# Substitutions in an antibody Fv against GroES

The target was the bacterial co-chaperonin GroES.

Target sequence: MSLSIKPLADRVIVAPAAAEEKTKSGIIIPDTAKEKPQRGEVVAVGEGKVADNGTTIKPQVKAGDQVLYGKYAGTEITVDGQDYLIMKESDIFAVL

Starting Fv, numbered sequentially along each chain: VH: QVQLQESGPGLVKPSQTLSLTCSFSGFSLSTSTIGVGWIRQPSGKGLEWLAYINVGDYKDYNPSLKSRLTISKDTSKNQVSLKITSVTAADTAVYFCARRQLLRILYWGQGTLVTVSS VL: DIQMTQSTSSLSASVGDRVTITCRASQRIGIYLAWYQQKPGKAVKLLIYYADNLQSGVPSRFSGSGSGTDYTLTISSLQQEDFATYFCQQSDNSPLTFGQGTKLEIK

All structures were modelled, and all effects on binding were predicted from them rather than measured.

## 1. Light-chain Asn93→Ser

Light-chain Asn93, in CDR-L3, only grazed target Met1. Given serine there, the Fv was predicted to bind about as well as the starting design, which remained the reference. Serine made no lasting contact, although light-chain Ser91 gained a backbone hydrogen bond with target Met1 and heavy-chain Arg99 a salt bridge with target Glu20. The asparagine probably contributed little.

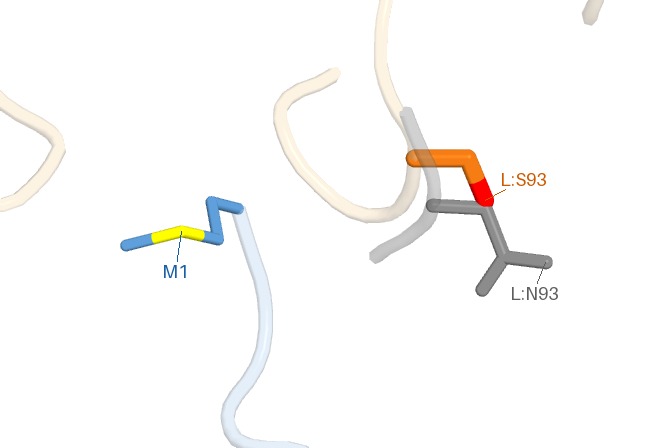
Light-chain Asn93→Ser beside target Met1, with the old side chain gray, the new one orange and the target blue. Throughout, dashed lines are the polar contacts of just the one model drawn; the text counts only contacts that most of the models share.

## 2. Heavy-chain Ser28→Arg

Heavy-chain Ser28, in CDR-H1, had no consistent partner on the target. Arginine likely left complex formation about the same and was not kept. It found no partner either, suggesting that the position lay outside the interface. Elsewhere, heavy-chain Asp60 met target Met1, and heavy-chain Arg99 paired with target Glu20.

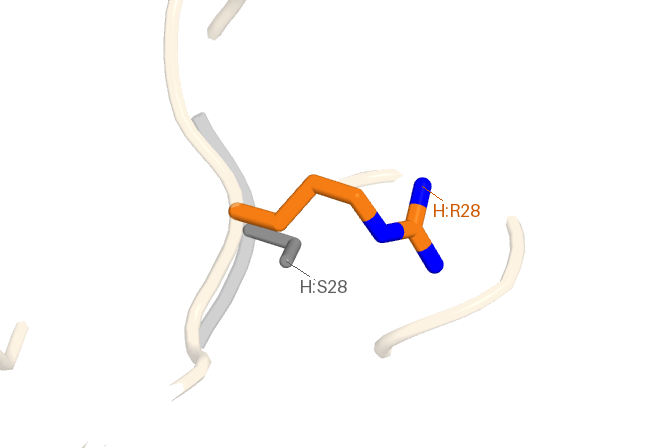
Heavy-chain Ser28→Arg, with no target residue near enough to draw.

## 3. Heavy-chain Ser32→Asp

Heavy-chain Ser32, in CDR-H1, lay against target Gln82 and hydrogen-bonded to both the backbone and side chain of target Asp83. Grafting aspartate onto the reference greatly loosened its predicted grip, so serine stayed. The candidate could not be placed reliably on GroES. Replacing a hydroxyl donor with a carboxylate probably removed hydrogen bonding and repelled Asp83.

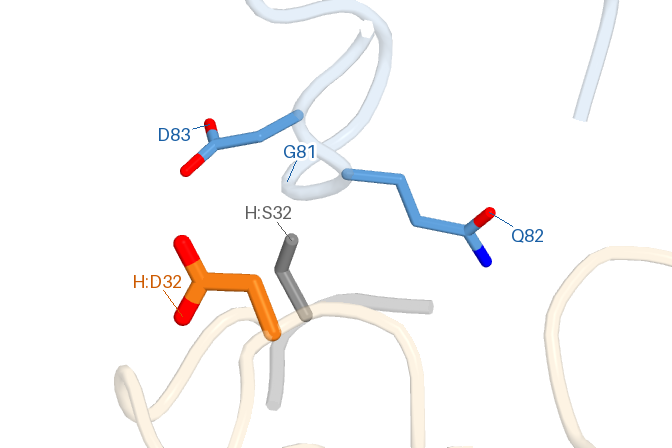
Heavy-chain Ser32→Asp with target Gly81, Gln82 and Asp83.

## 4. Heavy-chain Tyr58→Asn

Heavy-chain Tyr58, in CDR-H2, rested on the target loop residues Asp80 and Gly81. With asparagine, the Fv was expected to bind far worse, and the candidate was dropped. No dependable complex emerged. Glycine leaves its backbone accessible to a flat ring, and a short amide probably could not cover the same surface.

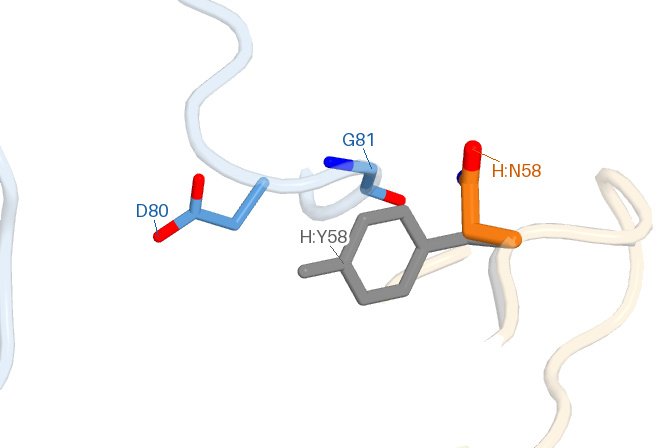
Heavy-chain Tyr58→Asn, overlaid on the reference pose, with target Asp80 and Gly81.

## 5. Heavy-chain Leu102→Asp

Heavy-chain Leu102, in CDR-H3, nestled among the target strand residues Ala15, Glu41, Val43 and Tyr84. Aspartate was predicted to disfavor complex formation strongly and was discarded. The binding geometry became uncertain, plausibly because a negative charge would have to shed water on a largely nonpolar patch, next to another acid.

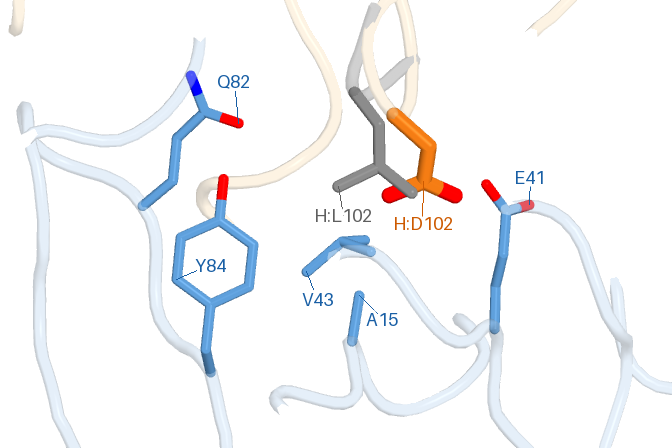
Heavy-chain Leu102→Asp, overlaid on the reference pose, with target Ala15, Glu41, Val43, Gln82 and Tyr84.

## 6. Heavy-chain Leu102→Lys

This candidate put lysine in place of the same leucine, whose neighbors included target Glu41. The modelled grip weakened sharply, and leucine was retained. Again there was no trustworthy pose. Since both charges fared badly, the patch seemed to need nonpolar packing more than a partner for its glutamate.

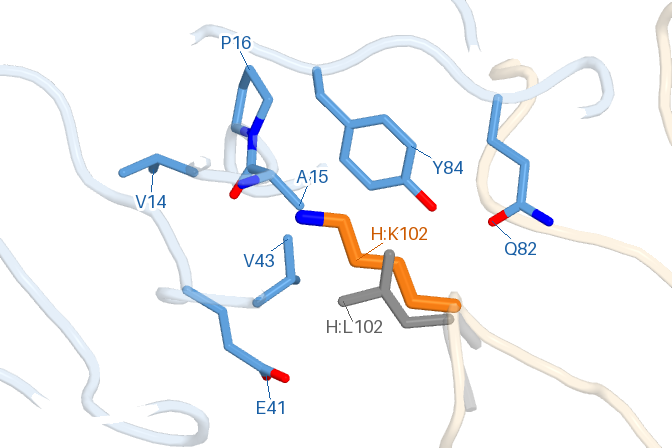
Heavy-chain Leu102→Lys, overlaid on the reference pose, with target residues including Ala15, Glu41, Val43 and Tyr84.

## 7. Heavy-chain Arg100→His

Heavy-chain Arg100, in CDR-H3, made only glancing contact with target Gln82. Given histidine, the Fv was predicted to bind better, and this candidate became the reference.

The histidine settled against target Met1, as did heavy-chain Tyr52, while heavy-chain Asp60 hydrogen-bonded to the Met1 backbone. Heavy-chain Thr33 gained contact with target Gln82, and heavy-chain Leu102 lost contact with target Tyr84. A compact, mostly neutral ring may have accommodated the target's N-terminus better than a long, positive side chain.

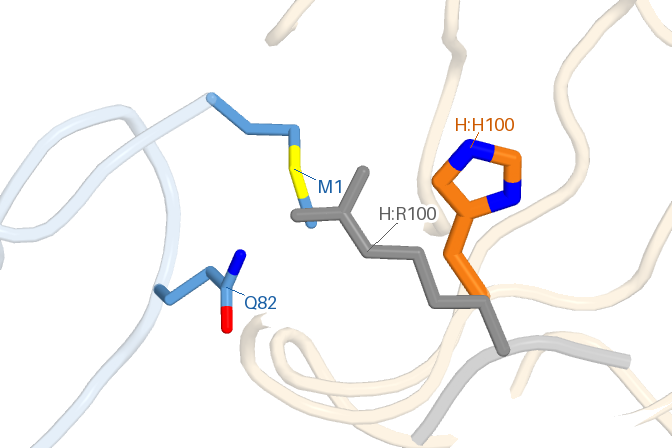
Heavy-chain Arg100→His with target Met1 and Gln82.

## 8. Light-chain Asn53→Trp

Light-chain Asn53, in CDR-L2, hydrogen-bonded to target Lys62 and the backbone of target Ala63. Tryptophan likely disfavored complex formation by a wide margin and was not adopted. The Fv found no convincing placement. The indole was probably too bulky for this loop and could not reproduce the amide's hydrogen bonds.

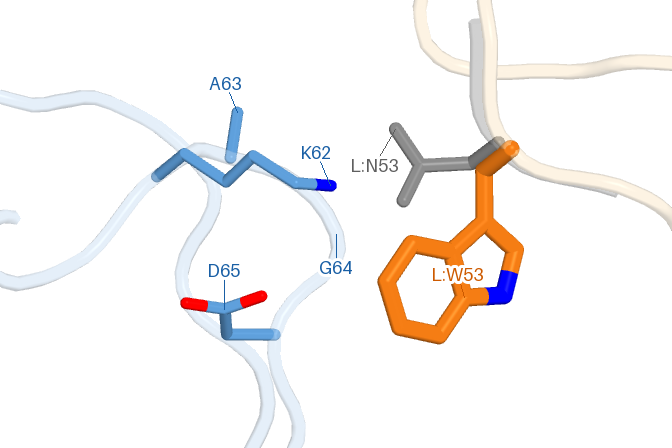
Light-chain Asn53→Trp, overlaid on the reference pose, with target Lys62 through Asp65.

## 9. Light-chain Tyr49→Thr

Light-chain Tyr49, a framework residue, just brushed target Gly64. Grafting in threonine greatly loosened the predicted grip, so the reference stood.

Threonine had no stable target contact, and the heavy-chain contacts shifted. Heavy-chain His100, Leu102 and Leu103 lost interactions with target Met1, Gln82 and Leu3, respectively. Heavy-chain Tyr52 gained a hydrogen bond to target Gln82, and heavy-chain Arg99 a salt bridge with target Glu21. The framework tyrosine may have mattered mainly as a support for CDR-H3.

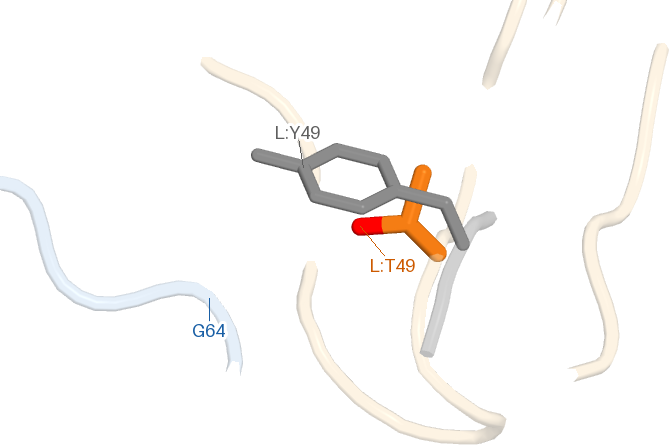
Light-chain Tyr49→Thr with target Gly64.

## 10. Light-chain Ile31→Val

Light-chain Ile31, in CDR-L1, leaned on target Ala63. With valine, the Fv was expected to bind better, and the substitution joined heavy-chain His100 in the reference. Valine, one carbon smaller, only skimmed Ala63, and no other contact changed. The contacts did not explain the gain.

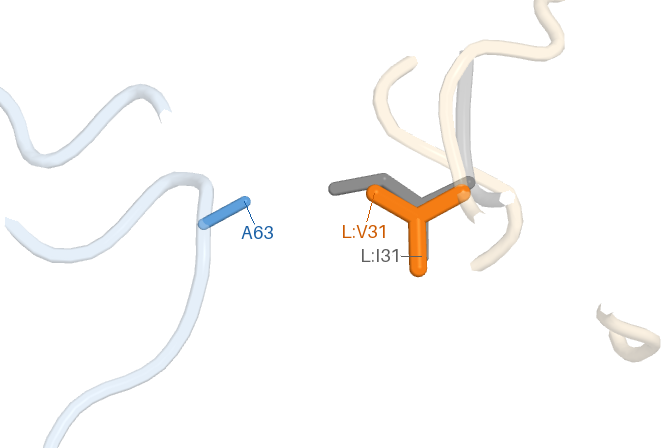
Light-chain Ile31→Val with target Ala63.

## 11. Light-chain Tyr50→Arg

Light-chain Tyr50, in CDR-L2, hydrogen-bonded to target Glu41 and covered target Val43, Ala63 and Gly64. Arginine was computed to disfavor complex formation heavily and was set aside. No reliable pose was obtained. Although arginine could in principle pair with Glu41, it probably could not match the ring's fit over these small residues.

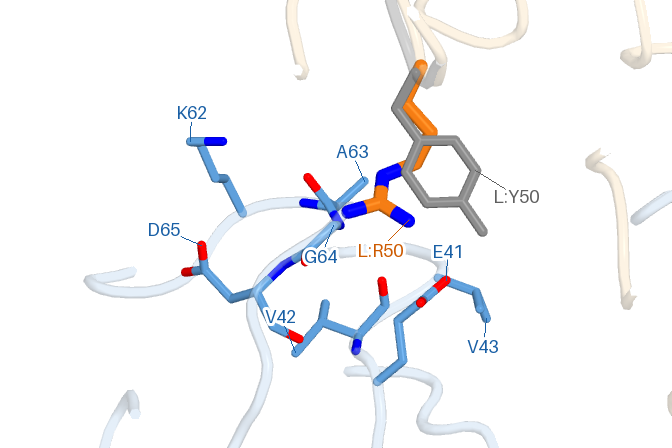
Light-chain Tyr50→Arg, overlaid on the reference pose, with target residues including Glu41, Val43, Ala63 and Gly64.

## 12. Heavy-chain Leu102→Pro

In the current reference, heavy-chain Leu102 touched target Ala15 and Glu41, and its backbone hydrogen-bonded to target Gln82. Introducing proline severely weakened the predicted grip, and leucine stayed. The complex was poorly defined. Nonpolar character alone seemed insufficient: proline lacks leucine's reach, has no backbone NH and may have distorted the loop.

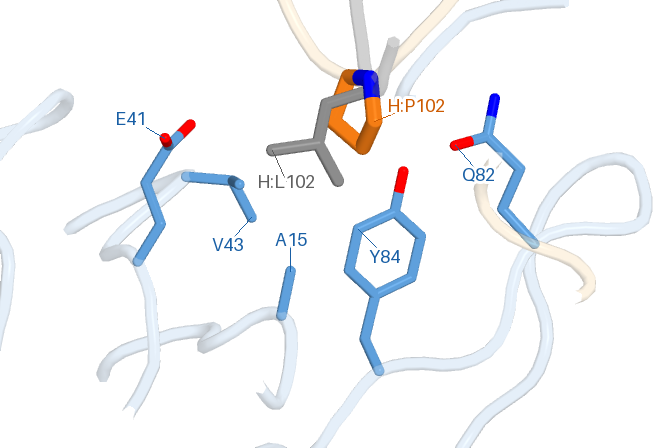
Heavy-chain Leu102→Pro, overlaid on the reference pose, with target residues including Ala15, Glu41 and Gln82.

## 13. Heavy-chain Gly56→Lys

Heavy-chain Gly56, in CDR-H2, made no persistent contact with the target. Given lysine, the Fv was predicted to bind better, making this candidate the reference. The lysine formed a salt bridge with target Asp83, while heavy-chain Thr33 lost contact with target Gln82. The new charge pair probably outweighed that loss.

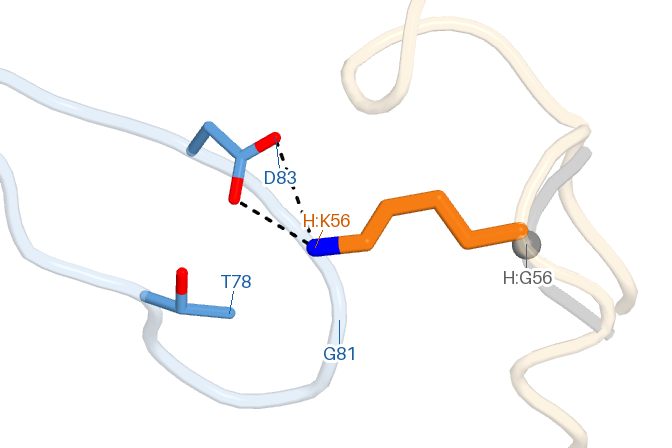
Heavy-chain Gly56→Lys with target Thr78, Gly81 and Asp83.

## 14. Heavy-chain Leu103→Phe

Heavy-chain Leu103, in CDR-H3, sat against target Ser2. Phenylalanine likely left complex formation essentially unaffected and was not carried forward. The ring kept that contact and reached target Leu3 and Val43. However, heavy-chain Leu102 lost its backbone hydrogen bond to target Gln82, and light-chain Leu96 parted from target Met1. The gains and losses may have cancelled.

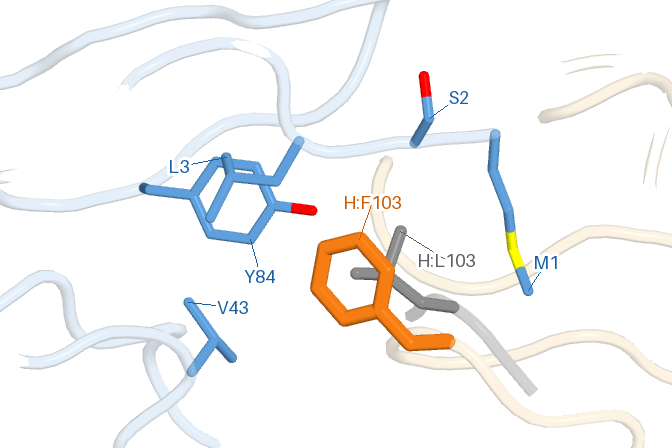
Heavy-chain Leu103→Phe with target Met1, Ser2, Leu3, Val43 and Tyr84.

## 15. Light-chain Ser91→Tyr

Light-chain Ser91, in CDR-L3, lightly touched target Ser2 and Leu3. Grafting tyrosine onto the reference loosened its modelled grip, so serine was kept.

Tyrosine merely grazed target Leu3. At target Met1, heavy-chain His100 lost contact, heavy-chain Trp49 gained it, and heavy-chain Asp60 traded its hydrogen bond for packing. Heavy-chain Leu102 regained target Tyr84 but lost its bond to target Gln82. The added bulk probably disturbed the seating of the target's N-terminus.

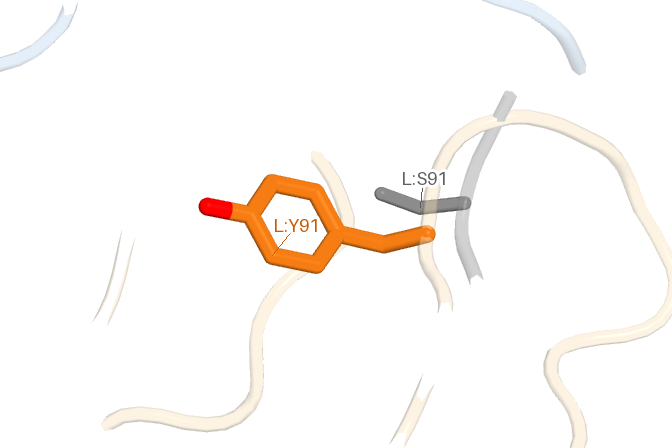
Light-chain Ser91→Tyr, with no target residue close enough to show.

## 16. Heavy-chain Lys56→Leu

Heavy-chain Lys56 held the salt bridge with target Asp83. With leucine instead, the Fv was expected to bind far worse, and lysine remained. Leucine only brushed target Gly81 and Asp83, and heavy-chain Leu102 lost its bond to target Gln82. Since lysine outperformed both glycine and leucine, its advantage probably came from charge and reach rather than bulk alone.

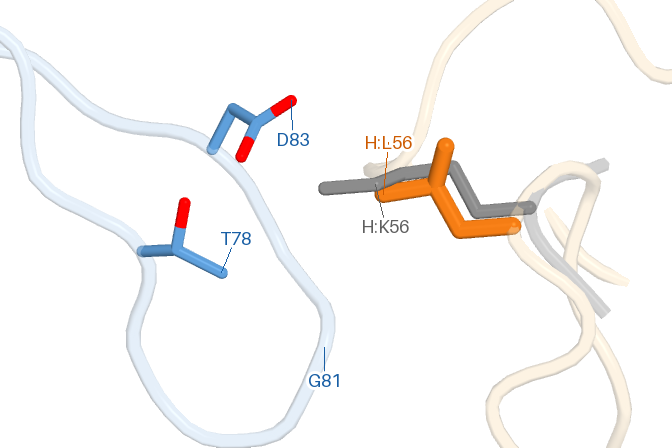
Heavy-chain Lys56→Leu with target Thr78, Gly81 and Asp83.

## 17. Heavy-chain Tyr52→Phe

Heavy-chain Tyr52, in CDR-H2, lay against target Met1. Phenylalanine likely made little difference to complex formation, and the reference was unchanged. The ring still met Met1, suggesting that the hydroxyl was dispensable. Heavy-chain Thr33 gained contact with target Tyr84, while heavy-chain Leu102 lost its bond to target Gln82.

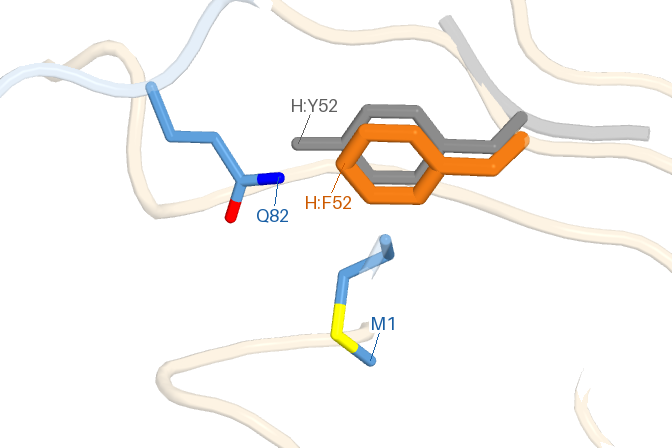
Heavy-chain Tyr52→Phe with target Met1 and Gln82.

## 18. Light-chain Tyr50→Pro

Light-chain Tyr50 still bonded to target Glu41 and spanned target Val43, Ala63 and Gly64. Grafting in proline greatly loosened the predicted grip, and the candidate was rejected.

Proline retained only the Gly64 contact. Light-chain Asn53 lost its hydrogen bonds to target Lys62 and Ala63, and heavy-chain Leu102 its bond to target Gln82, although heavy-chain Leu103 reached target Met1. As with arginine, losing the aromatic ring was probably costly, and proline may also have reshaped CDR-L2.

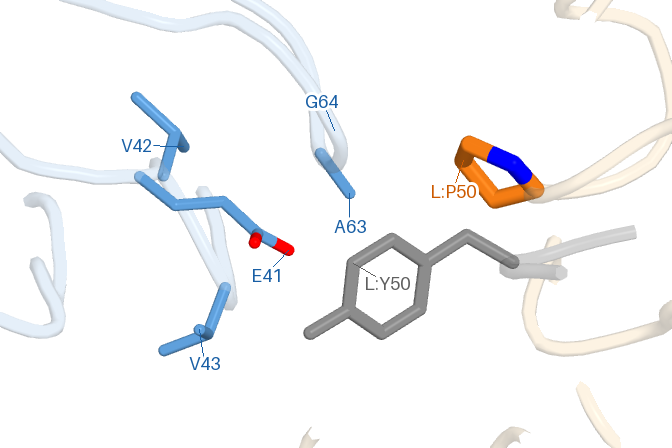
Light-chain Tyr50→Pro with target Glu41, Val42, Val43, Ala63 and Gly64.

## The final design and what the predictions favored

The best design was candidate 13, which carried heavy-chain Arg100→His, light-chain Ile31→Val and heavy-chain Gly56→Lys. It was predicted to bind far better than the starting Fv, and its interface was modelled with confidence.

Final Fv: VH: QVQLQESGPGLVKPSQTLSLTCSFSGFSLSTSTIGVGWIRQPSGKGLEWLAYINVKDYKDYNPSLKSRLTISKDTSKNQVSLKITSVTAADTAVYFCARHQLLRILYWGQGTLVTVSS VL: DIQMTQSTSSLSASVGDRVTITCRASQRIGVYLAWYQQKPGKAVKLLIYYADNLQSGVPSRFSGSGSGTDYTLTISSLQQEDFATYFCQQSDNSPLTFGQGTKLEIK

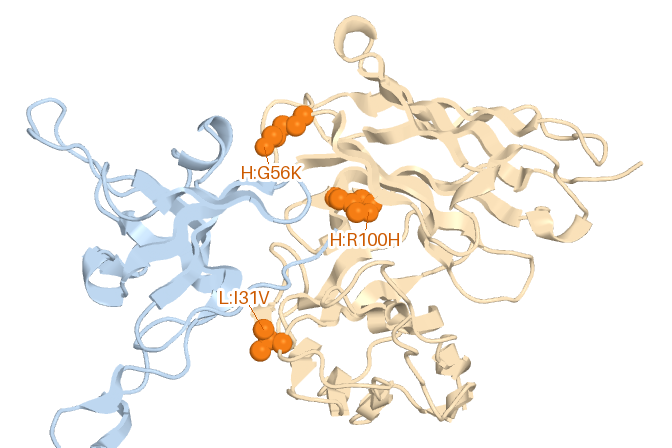
The final complex, with GroES pale blue, the Fv pale orange and the side chains that differ from the start as orange spheres.

On the target's strands and the adjoining Ala63–Gly64 loop, the predictions favored a branched, nonpolar leucine at heavy-chain 102 and a tyrosine at light-chain 50, with a small hydrogen-bonding amide at light-chain 53. Valine was preferred to isoleucine at light-chain 31, for no evident reason.

Along target Asp80 to Asp83, they favored a small hydroxyl at heavy-chain 32, a long positive side chain at heavy-chain 56 and an aromatic ring at heavy-chain 58. Around target Met1, they favored histidine at heavy-chain 100 and accepted either tyrosine or phenylalanine at heavy-chain 52. Heavy-chain Asn54, Asp60, Gln101 and Arg104 made polar contacts with target Gly81, Met1, Glu21 and Glu41, respectively, but were never varied.

The predictions argued against charge or proline at heavy-chain 102, arginine or proline at light-chain 50, and an acid facing target Asp83. They also disfavored large rings at light-chain 53 and 91, and threonine in place of framework light-chain Tyr49, even though that tyrosine scarcely met the target.